The starting design is a 64-residue minibinder with a helix and several strands. Its target is a RusA family crossover junction endodeoxyribonuclease from Candidatus Tectomicrobia, possibly just one domain of that protein.

Target sequence: MEQSEKTASPVEQLDLVLPLPPSINHQYATVQGRRVLSRTGREFKALVAEEVSNWLEHHPLVDVTQFQRHYLALTITFYFKSVLRRDLDGGLKIAQDALCEALGVNDNLVVEIRLSKRVDRQYPRIAMHLTALAPGSVTLEEAGETCSISRIPEPRSGKRRRRRTPRSLEELAARHRWE

Starting binder: MNLKINMDDMTFEEAHALAEKLAKDYFGKEVPLAPVQYPDILRHYYLVDDRYYTITFERDKENQ

The two are predicted to dock like this:
């Protein structure tokens, strides 16, 4: 049934509260001349995977495969201990990567990102909100000329319904059942 | 460092206070925490000296 609304309701969504990611200077380390994800970065990704698993267990009606079949909007609010010395986007990449890895989602499906900075001296954290967008609510086709971004009318013939293979979704669901 | 503590006999408020005390005792200072709460789990995360530490309080699922 259609919502008489400019913005359609999301197909699926999730919310997580996670610890702050490492600062960008501490996400990589040099080991024998190579740049690798630091121990702290690996620990952060492991915590994200655990929290995603816990979230899914507590939300059994959520169809996680929808995050693999739709364009995604990602919102992250960073709650820093202080207003200073923390670039807003320094934790974005590792947080997005960790979330997408935990969900088995190709991060190229993320078409909107909103970042906000807040201060909370007692509970520094991030709040992540991921939304699977309704079909036709976003269009990525080039407008042609030098024109770029706009709300393009609904695409013809239902094309652009690019999905990841259903088999990878089945594999993801099987893995997330047991942690 | 991960700690798991049964909270069948405590409230979330008591668990939160215990987490703060345990972290302060262990680290020798007050450290920021990031609580994550579900009806049967309270988890705290700490990032200290580039290491993540957790304290997880959970209730026995069979008692729900």
């Amino acid at each position: 049934m259609e919502q008489s609304e400019k913005t359609a309701s999301p197909v699926e969504q999730l919310d997580l509260v996670l610890p702050l990611p490492p600062s960008i200077n501490h996400q990589y380390a040099t080991v024998q001349g190579r740049r690798v994800l630091s121990r702290t970065g690996r620990e952060f990704k492991a915590l994200v995977a655990e929290e995603v698993s816990n979230w899914l267990e507590h939300h059994p009606l959520v169809d996680v495969t929808q995050f693999q079949r739709h364009y995604l909007a990602l919102t992250i609010t960073f709650y820093f201990k202080s207003v200073l010395r923390r670039d807003l986007d320094g934790g974005l990449k590792i947080a997005q990567d960790a979330l997408c890895e935990a969900l088995g989602v190709n991060d190229n499906l993320v078409v909107e990102i909103r970042l906000s900075k807040r201060v909370d001296r007692q509970y520094p954290r991030i709040a992540m909100h991921l939304t699977a967008l309704a079909p036709g609510s976003v269009t990525l086709e080039e407008a042609g000329e030098t024109c770029s971004i706009s709300r393009i009318p609904e695409p013809r013939s239902g094309k652009r319904r690019r999905r990841r293979t259903p088999r990878s979704l089945e594999e993801l669901a099987a893995r997330h059942r047991w942690e | 460092m991960n700690l798991k503590i049964n909270m069948d006999d405590m409230t979330f408020e008591e668990a939160h206070a215990l987490a703060e005390k345990l972290a302060k005792d262990y680290f020798g200072k007050e450290v920021p925490l990031a609580p994550v709460q579900y009806p049967d789990i309270l988890r705290h995360y700490y990032l200290v000296d580039d290491r993540y530490y957790t304290i997880t309080f959970e209730r026995d699922k069979e008692n729900q």

The binder sits against the target through its strands and loops. Its Tyr38, Arg43 and Tyr45 line a target helix that runs through Leu47, Glu51 and His58, while its Tyr52 reaches between that helix and the loop around Pro19. To one side, binder Asp50 meets target His26. To the other, binder residues 32 to 35 lie along the target loop bearing Tyr123.

All structures here are predictions, and every change in binding is computed from them rather than measured. Each mutant is built on, and compared with, the best design so far, called the template.

## Y52V

Binder Tyr52 nestles among target Pro19, Pro22, Thr40, Glu43, Phe44 and Leu47. It hydrogen bonds to the backbone of Leu20, and its own backbone bonds to Glu43.

Y52V, within the binding region, is predicted to disfavor binding. The mutant cannot be placed on the target with confidence. Valine is probably too short to fill this largely nonpolar pocket, and it has no hydroxyl to offer Leu20.

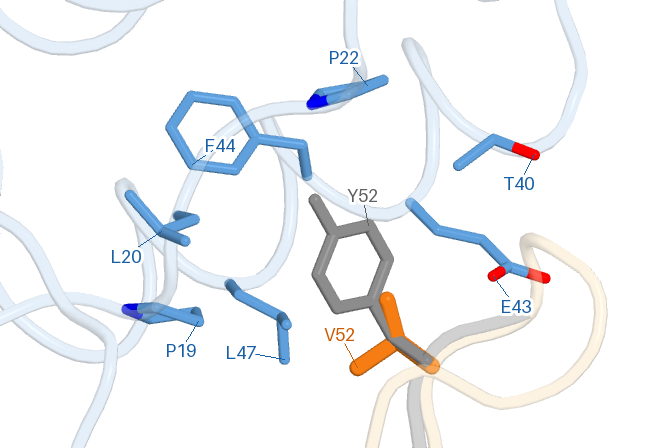
Y52V laid onto the earlier pose near target Pro19, Leu20, Pro22 and Phe44, with the old side chain gray, the new one orange and target residues blue. The close-ups each come from a single predicted structure, whose polar contacts are dashed; the text follows the consensus of the predictions, so the two can differ.

## A19G and P32G

Ala19, in the binder's helix, has no steady target contact. Pro32, in a binder loop, rests against target Lys81 and Pro124.

With these substitutions, predicted binding improves greatly, and the mutant becomes the template. Gly19 still makes no steady contact and Gly32 only grazes the target, but binder Leu33 gains a backbone-to-backbone hydrogen bond with target Gln122. Removing the rigid proline may let the loop settle into that bond, though neither substitution is tested alone.

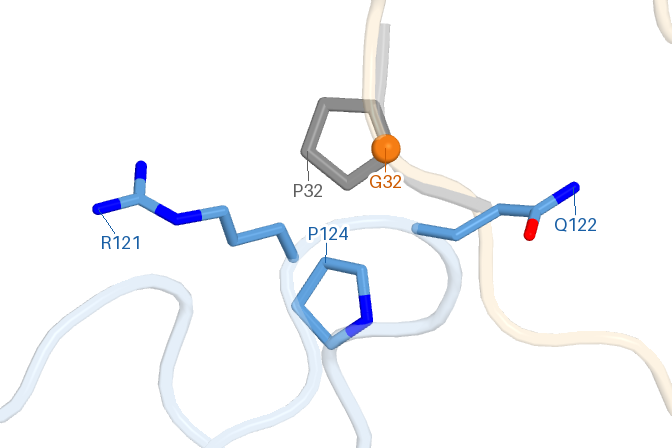
P32G, with the old binder laid onto the new pose, beside target Arg121, Gln122 and Pro124.

## D50L

Binder Asp50 sits in a loop, touching and hydrogen bonding to target His26 while its backbone bonds to Thr40.

Engineered into the template, D50L is predicted to loosen binding severely. No reliable pose emerges. Leucine's side chain cannot hydrogen bond, so the likely cost is a polar anchor at His26.

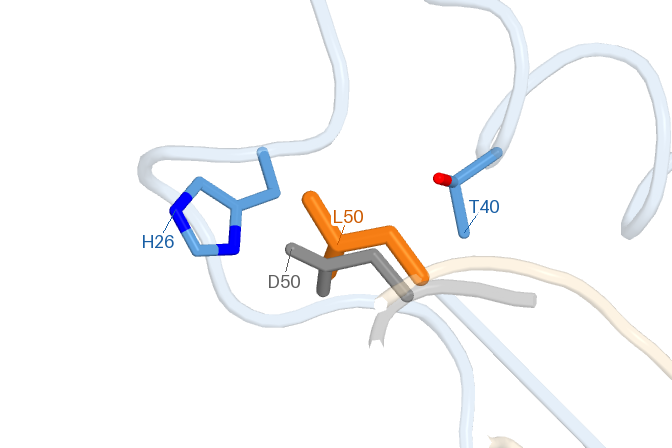
D50L laid onto the earlier pose, beside target His26 and Thr40.

## F27E and P39K

In the template, Phe27 of the binder's helix leans on Trp178, near the target's C-terminus. Binder Pro39, in a loop, brushes target His58.

The mutant's predicted affinity comes out behind the template's. Neither new residue holds a target contact, and the pose shifts. Binder Glu20 gains a hydrogen bond to target Tyr123, but Leu3 and Ile5 lose their hold on target residues 176 to 178. Trading an aromatic contact for a charge may release that tail, although the lysine could also contribute.

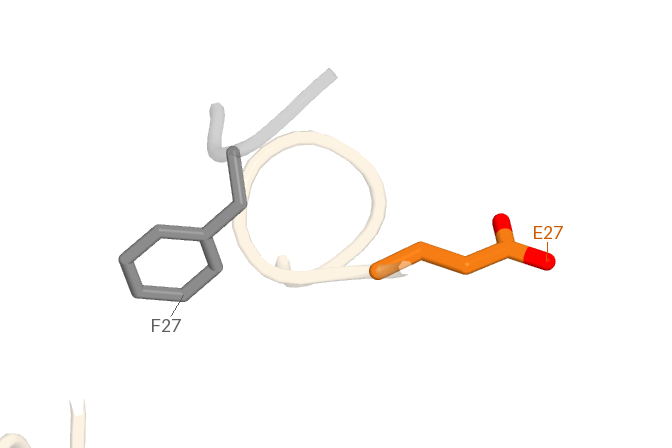
F27E, with the old binder laid onto the new pose and no target residue close enough to draw.

## R43M

From a binder strand, Arg43 forms salt bridges with target Glu50 and Glu51.

The computed verdict on R43M is neutral, and the template stays. Methionine only skims target Glu51 and Asn54. Binder Tyr38 gains contact with Glu51, while Tyr45 loses some. The salt bridges appear dispensable, perhaps because water competes for these charges.

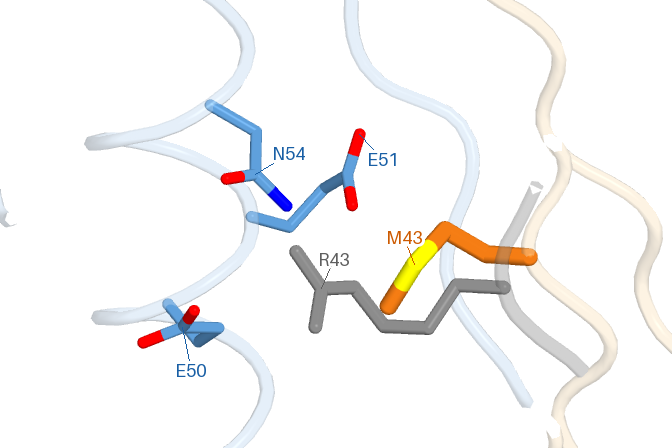
R43M beside target Glu50, Glu51 and Asn54.

## I5L and V36A

Both positions lie on binder strands, with Ile5 touching target His176 and Val36 touching Val17.

Together, these substitutions are predicted to disfavor binding. Leu5 has no steady partner, and Ala36 hardly reaches target Val17 and Glu51. The pose shifts, again adding the bond from binder Glu20 to target Tyr123 and losing tail contacts. Either substitution could be responsible, since both give up a nonpolar contact and a beta-branched residue well suited to a strand.

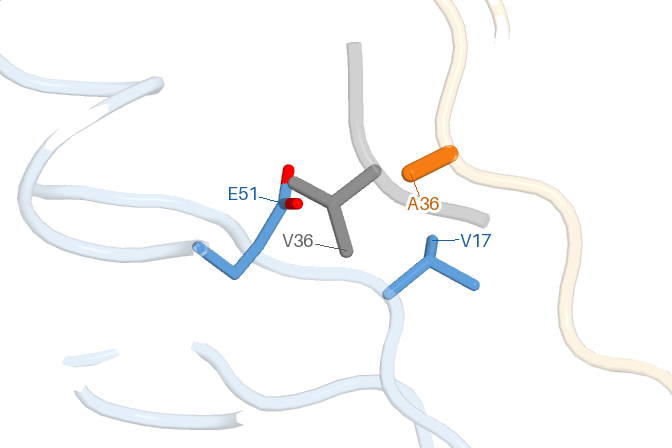
V36A beside target Val17 and Glu51.

## L47I

The binder's Leu47, on a strand, lightly touches target Leu20, Pro21, Pro22 and Thr40.

With L47I, modelled binding suffers. Isoleucine makes firmer contact with target Pro19 and Leu20, but the pose shifts and binder Leu3 and Ile5 come off the target's tail. Leucine's shape may suit the overall fit better, despite its looser local contact.

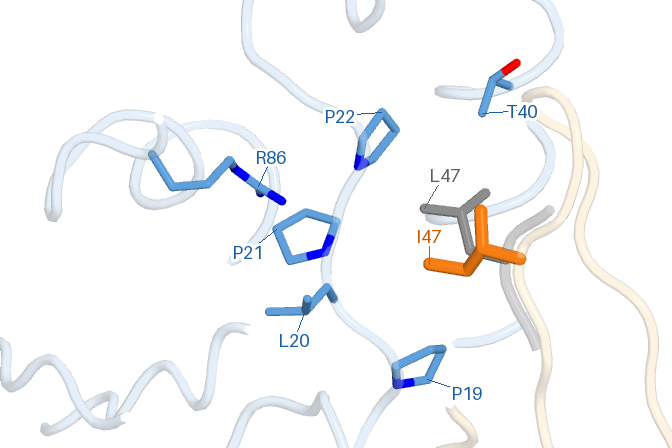
L47I beside target Pro19, Leu20, Pro21, Pro22, Thr40 and Arg86.

## I41M

Binder Ile41, on the same strand, just reaches target Asn54 and His58.

Introduced into the template, I41M tightens predicted binding and is carried forward. Methionine now lies against His58. Its longer, flexible side chain probably closes a gap that isoleucine leaves open.

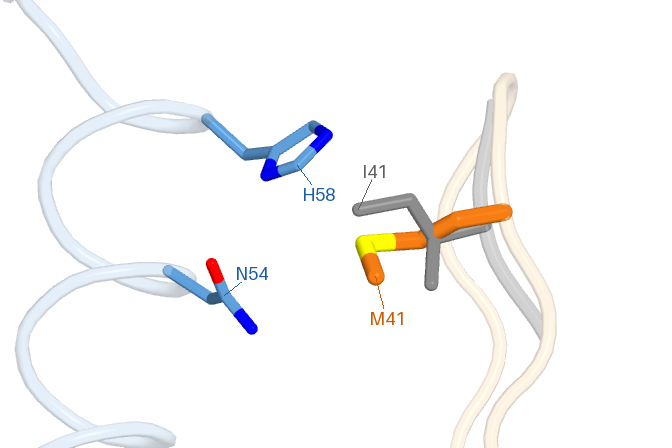
I41M beside target Asn54 and His58.

## Y38N

Binder Tyr38 lies across target Asn54, Trp55 and His58, and hydrogen bonds to Glu51.

The expected affinity of Y38N falls far behind the template's. Asparagine retains only the His58 contact, and a new contact between binder Val36 and target Glu51 does not compensate. A small polar side chain probably cannot cover this face of the helix as an aromatic ring does.

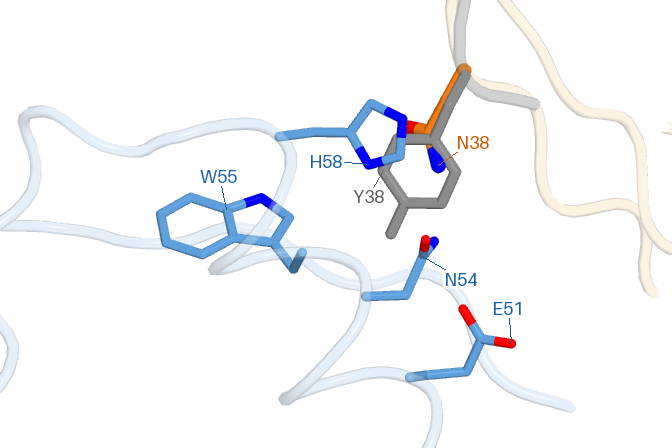
Y38N beside target Glu51, Asn54, Trp55 and His58.

## H16E

His16 belongs to the binder's helix and has no steady target partner.

For H16E, the computed verdict is a loss. The glutamate makes only glancing contact with target Tyr123, which does not explain the result.

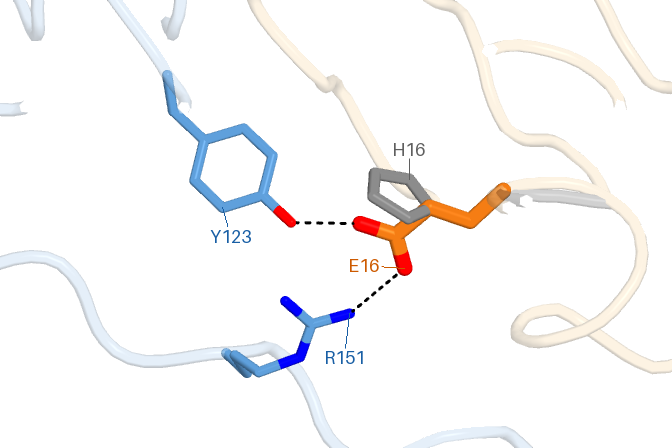
H16E, with the old binder laid onto the new pose, near target Tyr123 and Arg151.

## P39A

Binder Pro39, which brushes target His58, is now changed on its own.

P39A has a neutral predicted influence on binding and is not kept. Alanine makes no steady contact, and the pose shifts. The proline itself seems unnecessary, so the earlier double mutant more likely suffers from Glu27, Lys39 or both.

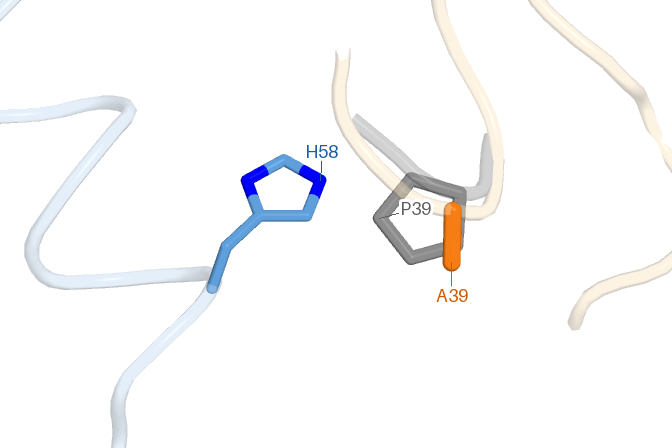
P39A beside target His58.

## L33F

Binder Leu33 rests against target Tyr123 and makes the backbone hydrogen bond with Gln122.

With L33F, predicted binding improves, giving a new template. The pose shifts, but phenylalanine keeps both interactions. The partners are unchanged, so one can only infer that its broad ring fits Tyr123 better.

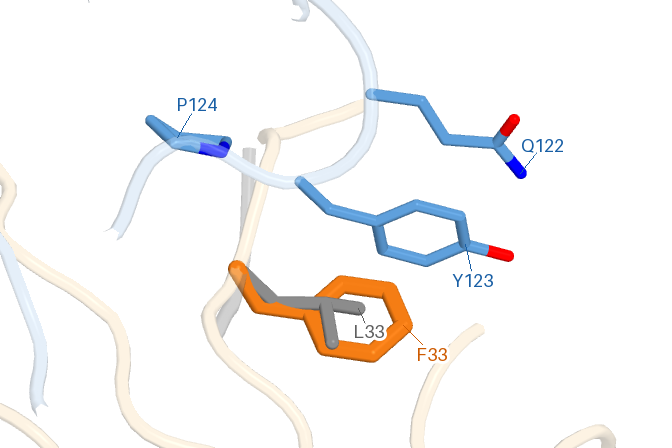
L33F beside target Gln122, Tyr123 and Pro124.

## V36I and L47R

Binder Val36 contacts target Val17, while binder Leu47 grazes Leu20, Pro21 and Thr40.

Built into the template, this pair is predicted to loosen binding sharply. Ile36 keeps the Val17 contact. Arg47 hydrogen bonds to the backbone of target Pro21, but brings its positive charge close to target Arg86. Repulsion is a plausible cause, though the isoleucine cannot be ruled out.

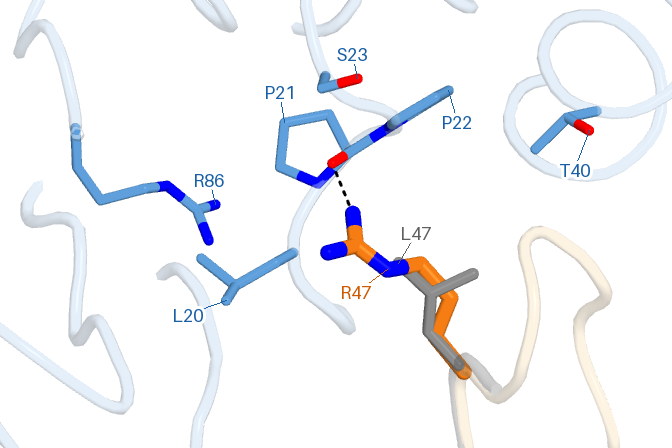
L47R beside target Leu20, Pro21, Pro22, Ser23, Thr40 and Arg86.

## Y38D and Y45L

Binder Tyr38 covers target Asn54, Trp55 and His58, and binder Tyr45 covers target Pro19 and Leu47. Both hydrogen bond to Glu51.

Set against the template, the mutant's predicted affinity comes out behind. Asp38 touches only His58, and Leu45 meets Pro19 and Glu51 but loses target Leu47. Both hydrogen bonds disappear, and the pose shifts. Reduced aromatic coverage is a likely reason, in keeping with Y38N, but the share due to Y45L is unknown.

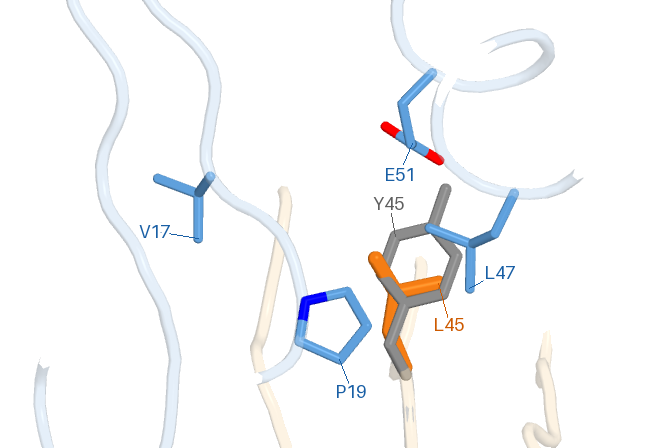
Y45L, with the old binder laid onto the new pose, beside target Val17, Pro19, Leu47 and Glu51.

## E58T

The binder's Glu58 sits on a strand and makes no steady target contact.

E58T is computed to be a loss for binding. Threonine has no steady partner either, so the interface offers no explanation.

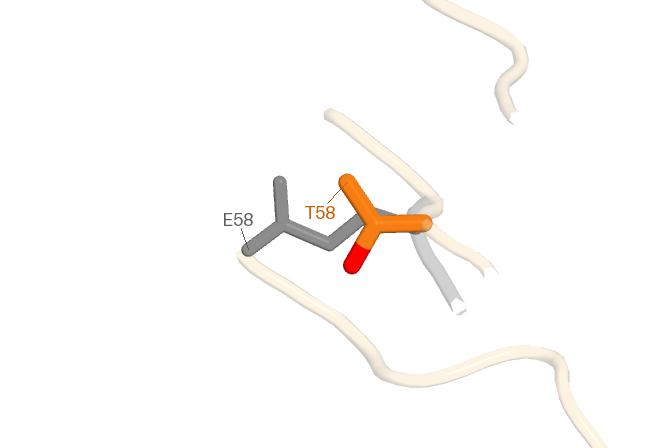
E58T, with no target residue close enough to draw.

## K24L and T54A

Neither Lys24, in the binder's helix, nor Thr54, on a binder strand, steadily contacts the target in this template.

The pair is predicted to favor binding, and both substitutions are kept. The new residues make no steady contacts either. Binder Tyr38 even loses its hydrogen bond to target Glu51, and Met41 loses a contact with Asn54. The gain may come from within the binder's fold, but the contacts do not explain it and neither substitution can be singled out.

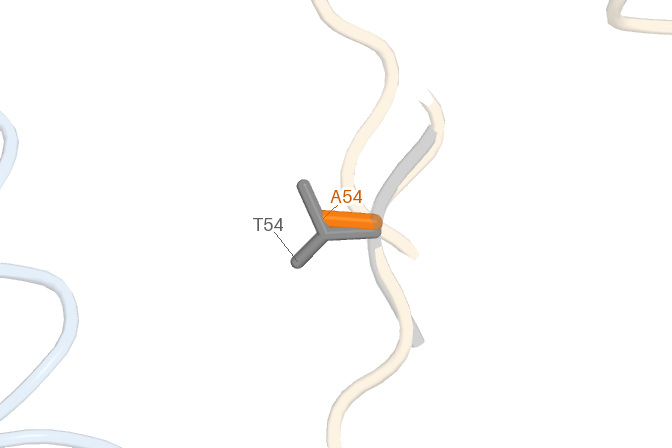
T54A, with no target residue close enough to draw.

## P35R

Pro35, on a binder strand, rests against target Tyr123.

With P35R, predicted binding is essentially unaffected, and the template stays. Arginine also lies against Tyr123, while binder Ala34 loses contact with target Arg125. The nonpolar stem of arginine may stand in for the proline ring.

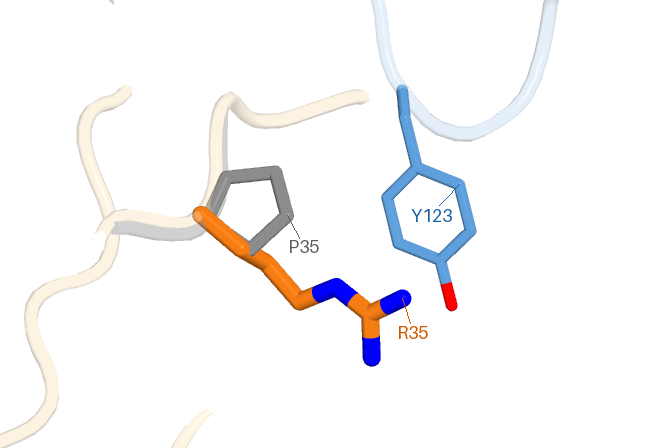
P35R beside target Tyr123.

## What this target wants

The best design carries A19G, K24L, P32G, L33F, I41M and T54A. It is predicted to bind far better than the start, with a confidently modelled interface.

Final binder: MNLKINMDDMTFEEAHALGEKLALDYFGKEVGFAPVQYPDMLRHYYLVDDRYYAITFERDKENQ

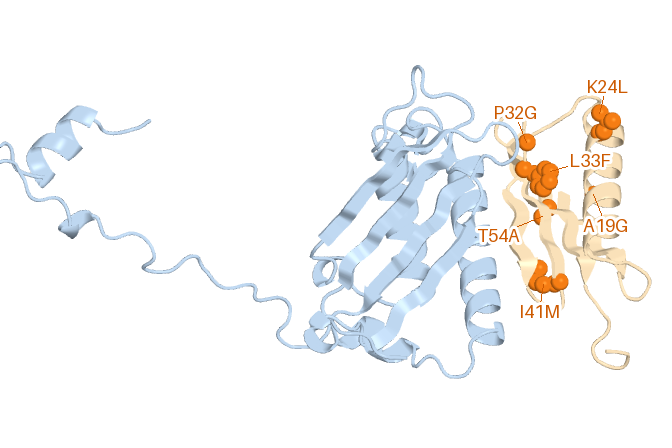
The final complex, with the target pale blue, the binder pale orange and the side chains that differ from the start as orange spheres.

The predictions favor keeping Tyr52 in the pocket by target Pro19 and Phe44, a hydrogen-bonding Asp50 at His26, and Tyr38 across Asn54, Trp55 and His58. At position 38, ring coverage seems to matter more than the bond to Glu51. Tyr45 also stays in the interface, though it is never tested alone.

Along the target's Tyr123 loop, they favor phenylalanine at binder position 33 with a backbone bond to Gln122, which first appears in the mutant carrying Gly19 and Gly32. Near target His58, they prefer methionine to isoleucine at position 41. Positions 35, 39 and 43 tolerate arginine, alanine and methionine, respectively.

The predictions argue against shrinking the tyrosines at 38 and 52, making position 50 nonpolar, or replacing the binder's Leu47, particularly with a positive charge near target Arg86. They also call for care away from the interface, where substitutions with no steady target contact can move computed binding in either direction.